The target is a plasmid stabilization protein from Clostridia, and the sequence shown may be a single domain of it.

Target sequence: MEYKIQFTEKCLEDIEDACQYIKEKLKEENAANRLRIKIKDSVKGLSISPEMYAKTEKFDRLENEYRRIPIDNYVLLYTVNKKRNTVYIVHFYYGGRNYLEGLI

Starting nanobody, numbered sequentially rather than by an antibody scheme: QVQLVETGGGLVQAGGSLRLSCAASGRTFMLETMAWFRQAPGTEREFVALIKSSGDTNYADSVKGRFVISRDNDKNMAYLQMNSLKSEDTAIYYCGAATWLSLTPLEDPESYNYWGQGTQVTVSS

Predicted structure:
Amino acid sequence: MEYKIQFTEKCLEDIEDACQYIKEKLKEENAANRLRIKIKDSVKGLSISPEMYAKTEKFDRLENEYRRIPIDNYVLLYTVNKKRNTVYIVHFYYGGRNYLEGLI
Amino acid sequence: QVQLVETGGGLVQAGGSLRLSCAASGRTFMLETMAWFRQAPGTEREFVALIKSSGDTNYADSVKGRFVISRDNDKNMAYLQMNSLKSEDTAIYYCGAATWLSLTPLEDPESYNYWGQGTQVTVSS
């Protein structure tokens, strides 16, 4: 049984902003394109194996369990809703930040 | 954040032609695929045609050879030329747009992040 994959609007915007930053500010269009490919490849596996990535311990005070996918220096944050058979991709951020403060 | 607007629907006799247009506006940078779906009363939304930013296309078997999808990437426009129209083509036609992150088959309406409000096409016999 395959899970549906849904990106939140926030996550789509975060990904777009990161890719535009790399392309326009850093002048690294090939790196931005490789990042796009890595993001897509990383989330493809979630439709079959939604729990393949590690949980984040800092979210145990939240009702939802969140999991993280490392992609280069970035992190994709997602949650699995088994009742809806859906994976929600909720955030994309640079990995050097304390991400949990933005979610609470 | 992305808005889609369809135009060009109307009433036409069987054998006739119509051209539909879909304009995308807003944060269109991530839009990879534009597509047309249609829905007749009492049915589910049905795939008609899609076009990727590369120009690659795919068509439902029921419209191959009769419908042509095209796009203008600079204007964020997609077009559907509908020729040799039949009464079974009568439906509300919806424009859909998907980002490059779509993971499901693009013939599945769940692959699409944004939808227009639709435009009616009525083919009289």
């Amino acid at each position: 049984m395959e899970y549906k994959i849904q990106f939140t609007e926030k996550c789509l915007e975060d990904i777009e902003d990161a890719c535009q930053y790399i392309k326009e500010k850093l002048k690294e269009e090939n790196a931005a394109n490789r990042l796009r490919i890595k993001i897509k490849d990383s989330v493809k596996g979630l439709s079959i194996s939604p729990e393949m990535y590690a949980k984040t311990e800092k979210f145990d005070r939240l009702e939802n369990e969140y999991r993280r996918i490392p992609i280069d220096n970035y992190v994709l944050l997602y949650t699995v809703n088994k009742k809806r058979n859906t994976v929600y991709i909720v955030h994309f951020y640079y990995g050097g930040r304390n991400y949990l403060e933005g979610l609470i | 954040q992305v808005q889609l607007v369809e135009t060009g629907g109307g009433l036409v006799q069987a054998g006739g032609s119509l051209r539909l247009s879909c304009a995308a506006s807003g944060r269109t940078f991530m839009l990879e695929t534009m597509a047309w779906f249609r829905q007749a009363p009492g049915t589910e939304r049905e795939f008609v045609a899609l076009i990727k930013s590369s120009g690659d296309t795919n068509y439902a078997d029921s419209v191959k050879g009769r419908f042509v999808i095209s796009r203008d990437n600079d204007k964020n426009m997609a077009y559907l030329q509908m020729n040799s129209l039949k009464s079974e083509d009568t439906a509300i036609y919806y424009c859909g747009a998907a980002t490059w992150l779509s993971l499901t088959p693009l013939e599945d309406p769940e692959s699409y992040n944004y939808w227009g409000q639709g435009t009616q096409v009525t083919v009289s016999s």

All structures and binding effects described here were computed, and none was measured.

The first step swapped F to S at position 29, in the nanobody's CDR1, where the phenyl ring had rested against the target's E16 and Q20. The modelled interface improved, and this variant became the template, the design from which later swaps were made and against which they were judged. S29 formed a hydrogen bond to E16, while the binder's L101 gained contact with the target's I15. A small hydroxyl group probably suited this polar stretch of helix better than a ring with no hydrogen bond to offer a carboxylate.

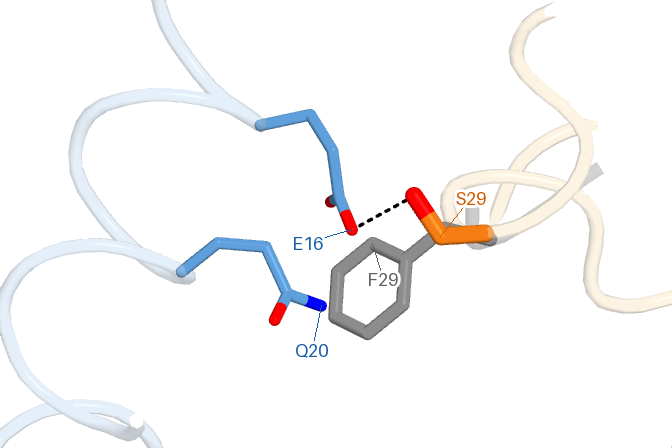
F to S at position 29 near the target's E16 and Q20, with the old side chain in gray, the new one in orange and target residues in blue. These views use one predicted model apiece and draw its polar contacts as dashes; some don't hold up in repeat predictions, and the text doesn't count them.

The next swap was T to A at position 99, in CDR3, where threonine lay against the target's L12. It was predicted to be severely damaging and was discarded. Alanine still reached L12, but the neighbouring binder residues shifted. W100 lost its contact with the target's I15 and a hydrogen bond to E16, and L101 traded I15 for K40. Threonine's branched side chain may have held the loop in shape, so that removing it cost more than its own contact suggested.

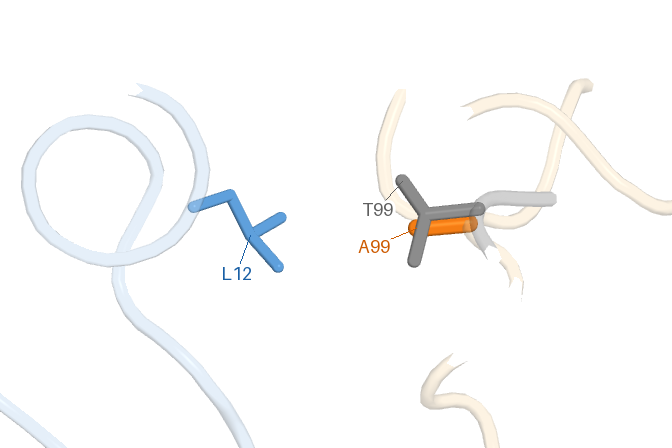
T to A at position 99, beside the target's L12.

At position 101 in CDR3, L was swapped to N. The leucine had nestled against the target's F7 and I15. The predicted effect was negative, so the template kept leucine. Asparagine stayed next to F7 but no longer touched I15. Other contacts were reshuffled: the binder's W100 and S102 picked up the target's L12 and K40, respectively, while losses included L103's contact with the target's V43 and E110's salt bridge to its K4. An amide is close to leucine in size, but its polarity was probably a poor match for this hydrophobic patch.

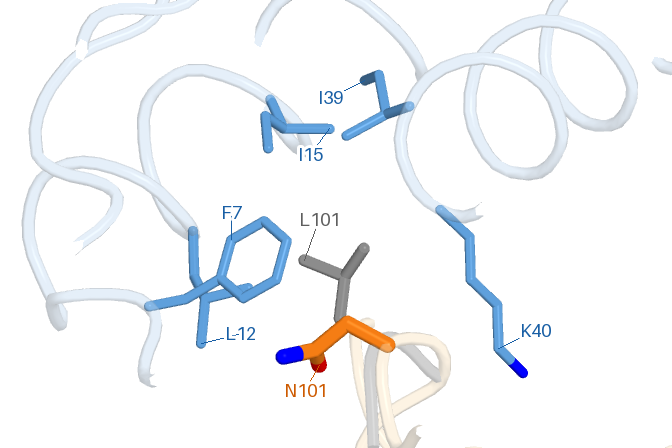
L to N at position 101, among the target's F7, L12, I15, I39 and K40.

Further along CDR3, the swap of E to G at position 110 replaced a glutamate that formed a salt bridge with the target's K4. It was predicted to be tolerated, with no clear gain, and the template stayed as it was. Glycine made no lasting contact, and the binder's L103 slipped away from the target's V43. The salt bridge apparently contributed little, as is common for charge pairs that water can readily compete with.

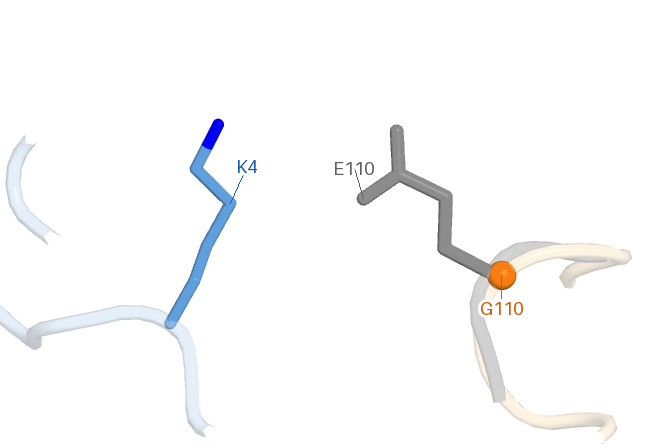
E to G at position 110, with the target's K4.

In CDR1, R was swapped to H at position 27. Arginine had lain along the target's E13 and paired with the charge of D17. The modelled interface was essentially unchanged, and arginine was retained. Histidine preserved the contact with E13 but gave up the salt bridge, which suggested that this charge pair was also dispensable.

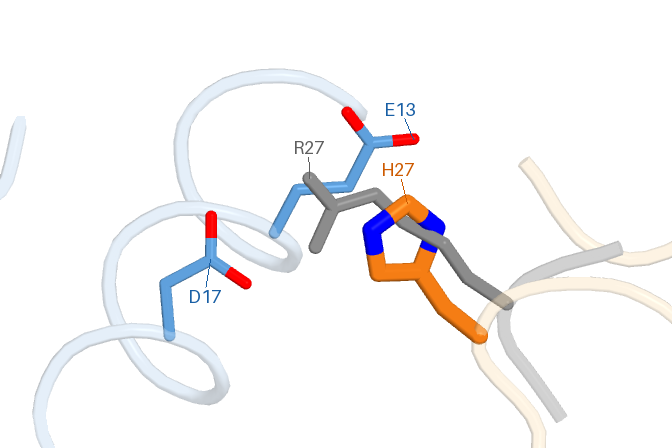
R to H at position 27, next to the target's E13 and D17.

The following step swapped S to N at position 102, a CDR3 site where serine only grazed the target's K40. This was predicted to be advantageous, and N102 entered the template alongside S29. Asparagine touched K40 just as lightly, so the contacts did not explain the gain. An effect on the loop's preferred backbone shape was one possibility.

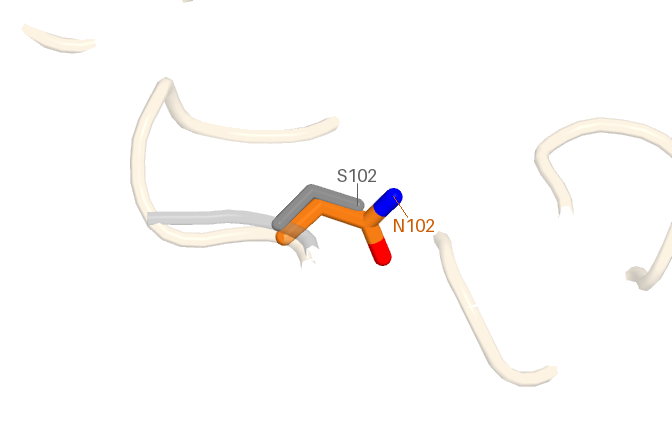
S to N at position 102, with no target residue near enough to be drawn.

Position 108, also in CDR3, was changed from D to N. The aspartate had no persistent contact with the target. The predicted effect was neutral, and the swap was not carried forward. Asparagine likewise stayed clear of the target, although the binder's L101 lost touch with the target's I15. The negative charge at this position seemed to matter little.

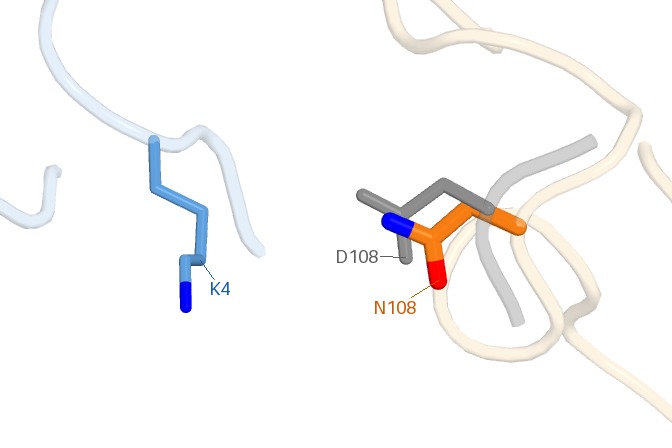
D to N at position 108, shown with the target's K4.

Near the end of CDR3, N was swapped to R at position 113, where asparagine just brushed the target's L12. The modelled interface improved, and the variant became the new template. Arginine lay against L12, formed a salt bridge with the target's E9 and donated a hydrogen bond to the backbone of its F7. Meanwhile the binder's L101 exchanged the target's I15 for K40, and Y114 stopped leaning on E9. Arginine probably fitted because its long aliphatic stem could cover a hydrophobic side chain while its charged tip reached polar partners beyond.

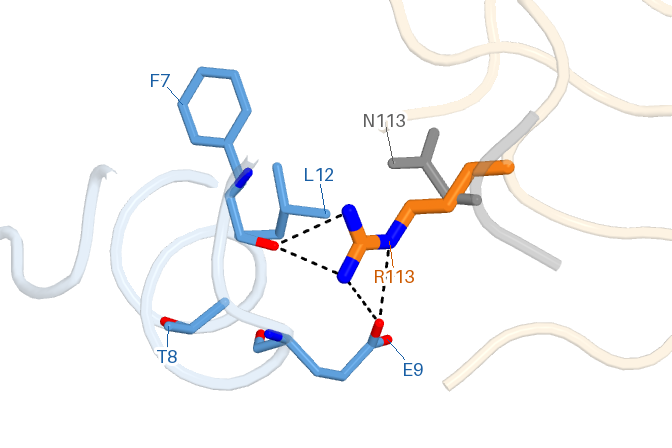
N to R at position 113, facing the target's F7, T8, E9 and L12.

The next step swapped W to S at position 100. This CDR3 tryptophan spread across the target's I15, R36 and I39 and made a backbone hydrogen bond with K40. The swap was predicted to be damaging and was set aside. Serine only skimmed R36 and K40. The binder's L101 regained the target's I15 and Y114 settled back against E9, but these adjustments apparently could not replace the broad nonpolar surface of the indole ring.

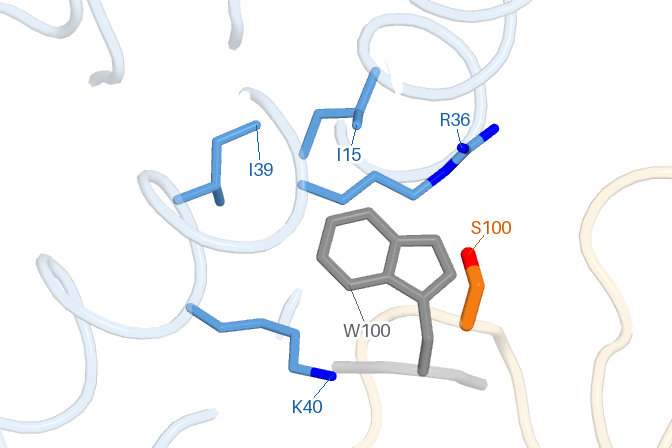
W to S at position 100, opposite the target's I15, R36, I39 and K40.

The same tryptophan, with its contacts to the target's I15, R36, I39 and K40, was then swapped from W to D. The modelled interface deteriorated sharply, and W100 remained in the template. Aspartate formed a salt bridge with R36 and kept the backbone hydrogen bond to K40, yet it left both isoleucines untouched. As with serine, the likely cost was lost hydrophobic cover, perhaps compounded here by a charge placed beside nonpolar side chains. A new salt bridge was not enough to offset it.

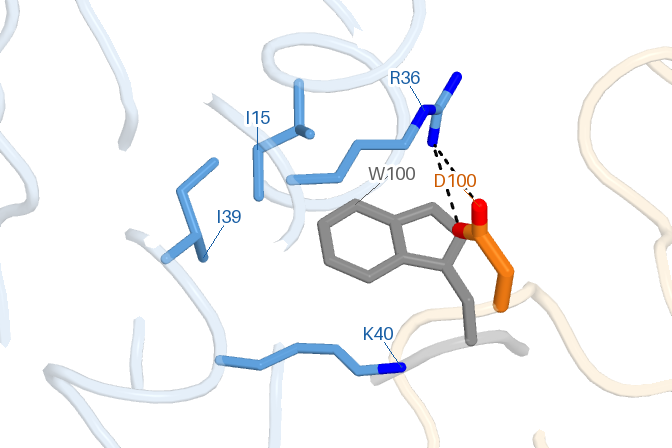
W to D at position 100, with the target's I15, R36, I39 and K40.

At position 103 in CDR3, L was swapped to P. Leucine had sat against the target's K40, V43 and K44. The predicted effect was strongly negative, and the variant was dropped. Proline held no stable contact with the target. The binder's W100 also lost its backbone hydrogen bond to K40, and M30 in CDR1 parted from the target's E16. Although proline is nonpolar, its ring has little reach and constrains the backbone, which may have disturbed the seating of the whole loop.

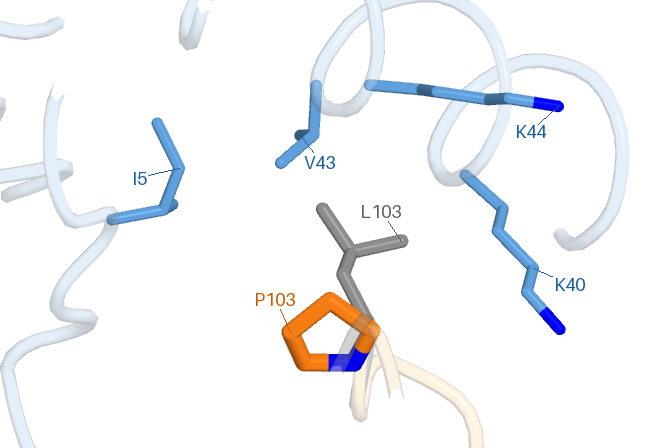
L to P at position 103, near the target's I5, K40, V43 and K44.

Another step returned to position 101 and swapped L to G. In the current template, this leucine touched the target's F7 and K40. The swap was predicted to be highly damaging and was not adopted. Glycine made only glancing contact with F7, and the binder's L103 lost the target's V43. Together with the asparagine result, this suggested that the site needed nonpolar bulk. Glycine supplied none and may also have loosened the loop.

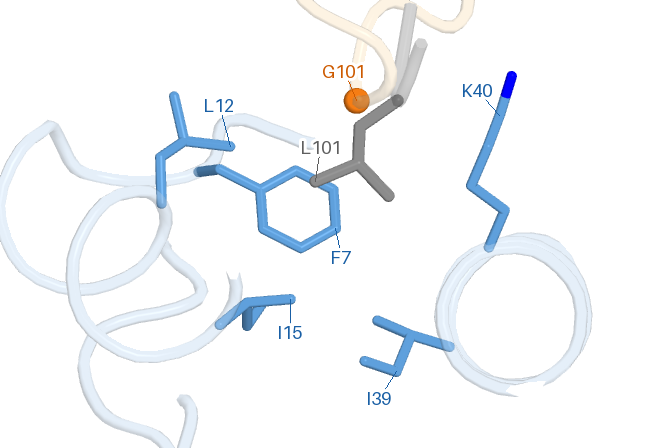
L to G at position 101, surrounded by the target's F7, L12, I15, I39 and K40.

Next came L to Q at position 103, again replacing the leucine that met the target's K40, V43 and K44. The modelled interface deteriorated, so leucine stayed. Glutamine made only faint contact with those residues and with the target's I5. It had the length to approach them, but its polar end was probably ill suited to a surface formed by valine and the hydrocarbon stems of lysines.

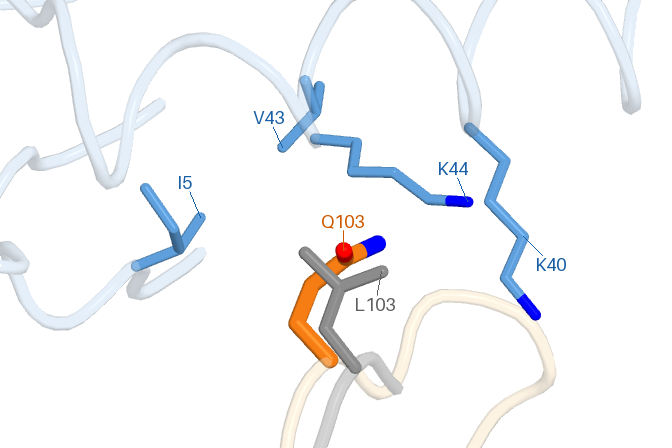
L to Q at position 103, beside the target's I5, K40, V43 and K44.

Swapping L to G at position 103 removed altogether the side chain that had lain against the target's K40, V43 and K44. This was predicted to be very damaging, and the template was left alone. The variant could not be placed on the target with confidence, so its contacts were unknown. That result was consistent with leucine acting as an anchor, though added loop flexibility could also have contributed.

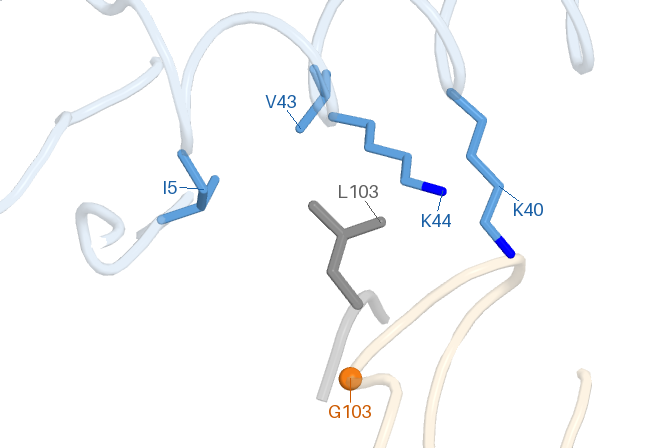
L to G at position 103, with the variant laid onto the template's pose and the target's I5, K40, V43 and K44 drawn.

A swap of L to R at position 103 put a long, charged side chain in place of leucine's contacts with the target's K40, V43 and K44. Its predicted effect was markedly negative, and it was rejected. Arginine hardly engaged the target, only grazing I5 and K40. Its positive charge was probably unwelcome near the lysines, and like proline, glutamine and glycine, it failed to reproduce leucine's close nonpolar fit.

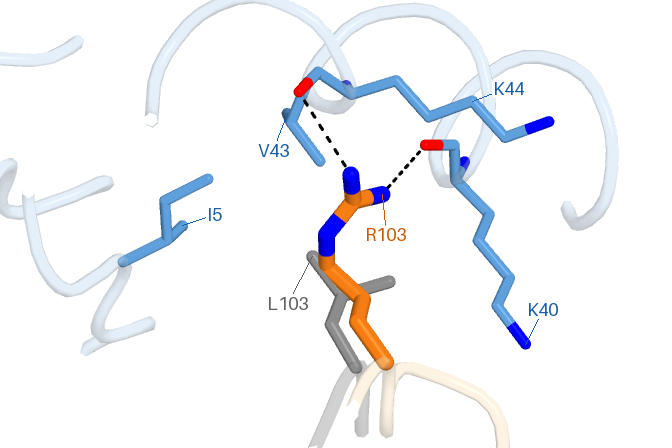
L to R at position 103, facing the target's I5, K40, V43 and K44.

At position 113, R was swapped to Y. The arginine had been in contact with the target's L12, paired with E9 and hydrogen-bonded to the backbone of F7. The modelled interface deteriorated, and the template retained R113. Tyrosine rested against E9 and L12 but made neither the salt bridge nor the backbone bond. The binder's Y114 also lost its hydrogen bond to E9, although L101 regained the target's I15. Bulk alone therefore seemed insufficient here, and arginine's advantage over both tyrosine and asparagine probably lay in reaching those polar partners.

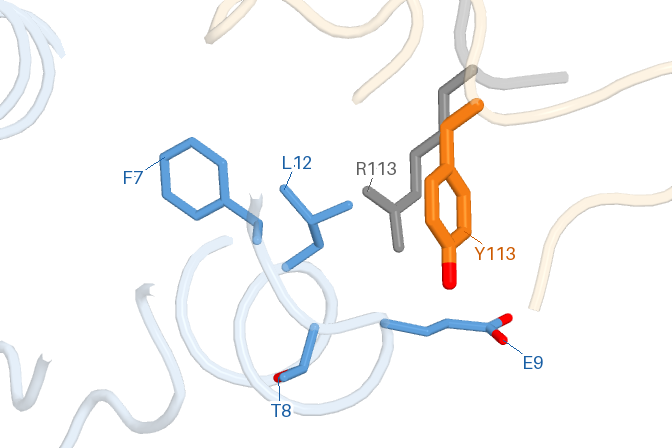
R to Y at position 113, with the target's F7, T8, E9 and L12.

The neighbouring CDR3 residue was swapped from Y to F at position 114, removing the hydroxyl of a tyrosine that hydrogen-bonded to the target's E9. The swap was predicted to be damaging and was not kept. Phenylalanine had no enduring contact with the target, and the binder's R113 lost its salt bridge to E9 as well. The hydroxyl may have helped to hold the glutamate where arginine could meet it, so that the two binder residues worked as a pair.

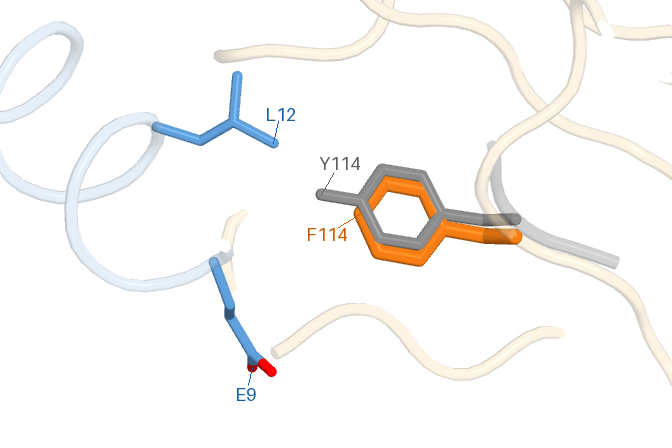
Y to F at position 114, near the target's E9 and L12.

The best design overall carried three swaps: F to S at position 29, S to N at position 102 and N to R at position 113. Its modelled interface was greatly improved over that of the starting nanobody, although confidence in that interface was only moderate.

Its sequence was: QVQLVETGGGLVQAGGSLRLSCAASGRTSMLETMAWFRQAPGTEREFVALIKSSGDTNYADSVKGRFVISRDNDKNMAYLQMNSLKSEDTAIYYCGAATWLNLTPLEDPESYRYWGQGTQVTVSS

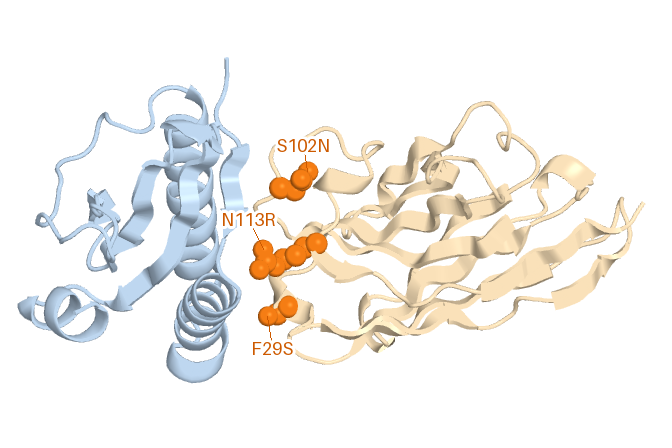
The whole final complex, with the target in pale blue, the binder in pale orange and the side chains that differ from the start as orange spheres.

Against this target, the predictions favored a CDR3 with a hydrophobic core. The binder's W100 provided a large aromatic surface for the target's I15, R36 and I39. L101 and L103 supplied nonpolar side chains for the target's F7, V43 and the stems of K40 and K44, and T99 appeared to support the loop. Around that core, the predictions favored well-placed hydrogen-bond donors for the target's glutamates: a small hydroxyl at binder position 29 for E16, and arginine at 113 with tyrosine at 114 for E9. Asparagine was preferred to serine at 102 for reasons that remained unclear, while the charges at binder positions 27, 108 and 110 each seemed expendable. The changes to avoid, by these predictions, were small, polar or charged replacements at 100, 101 and 103, proline at 103, alanine at 99, and swaps at 113 or 114 that broke the polar bonds to the target's E9.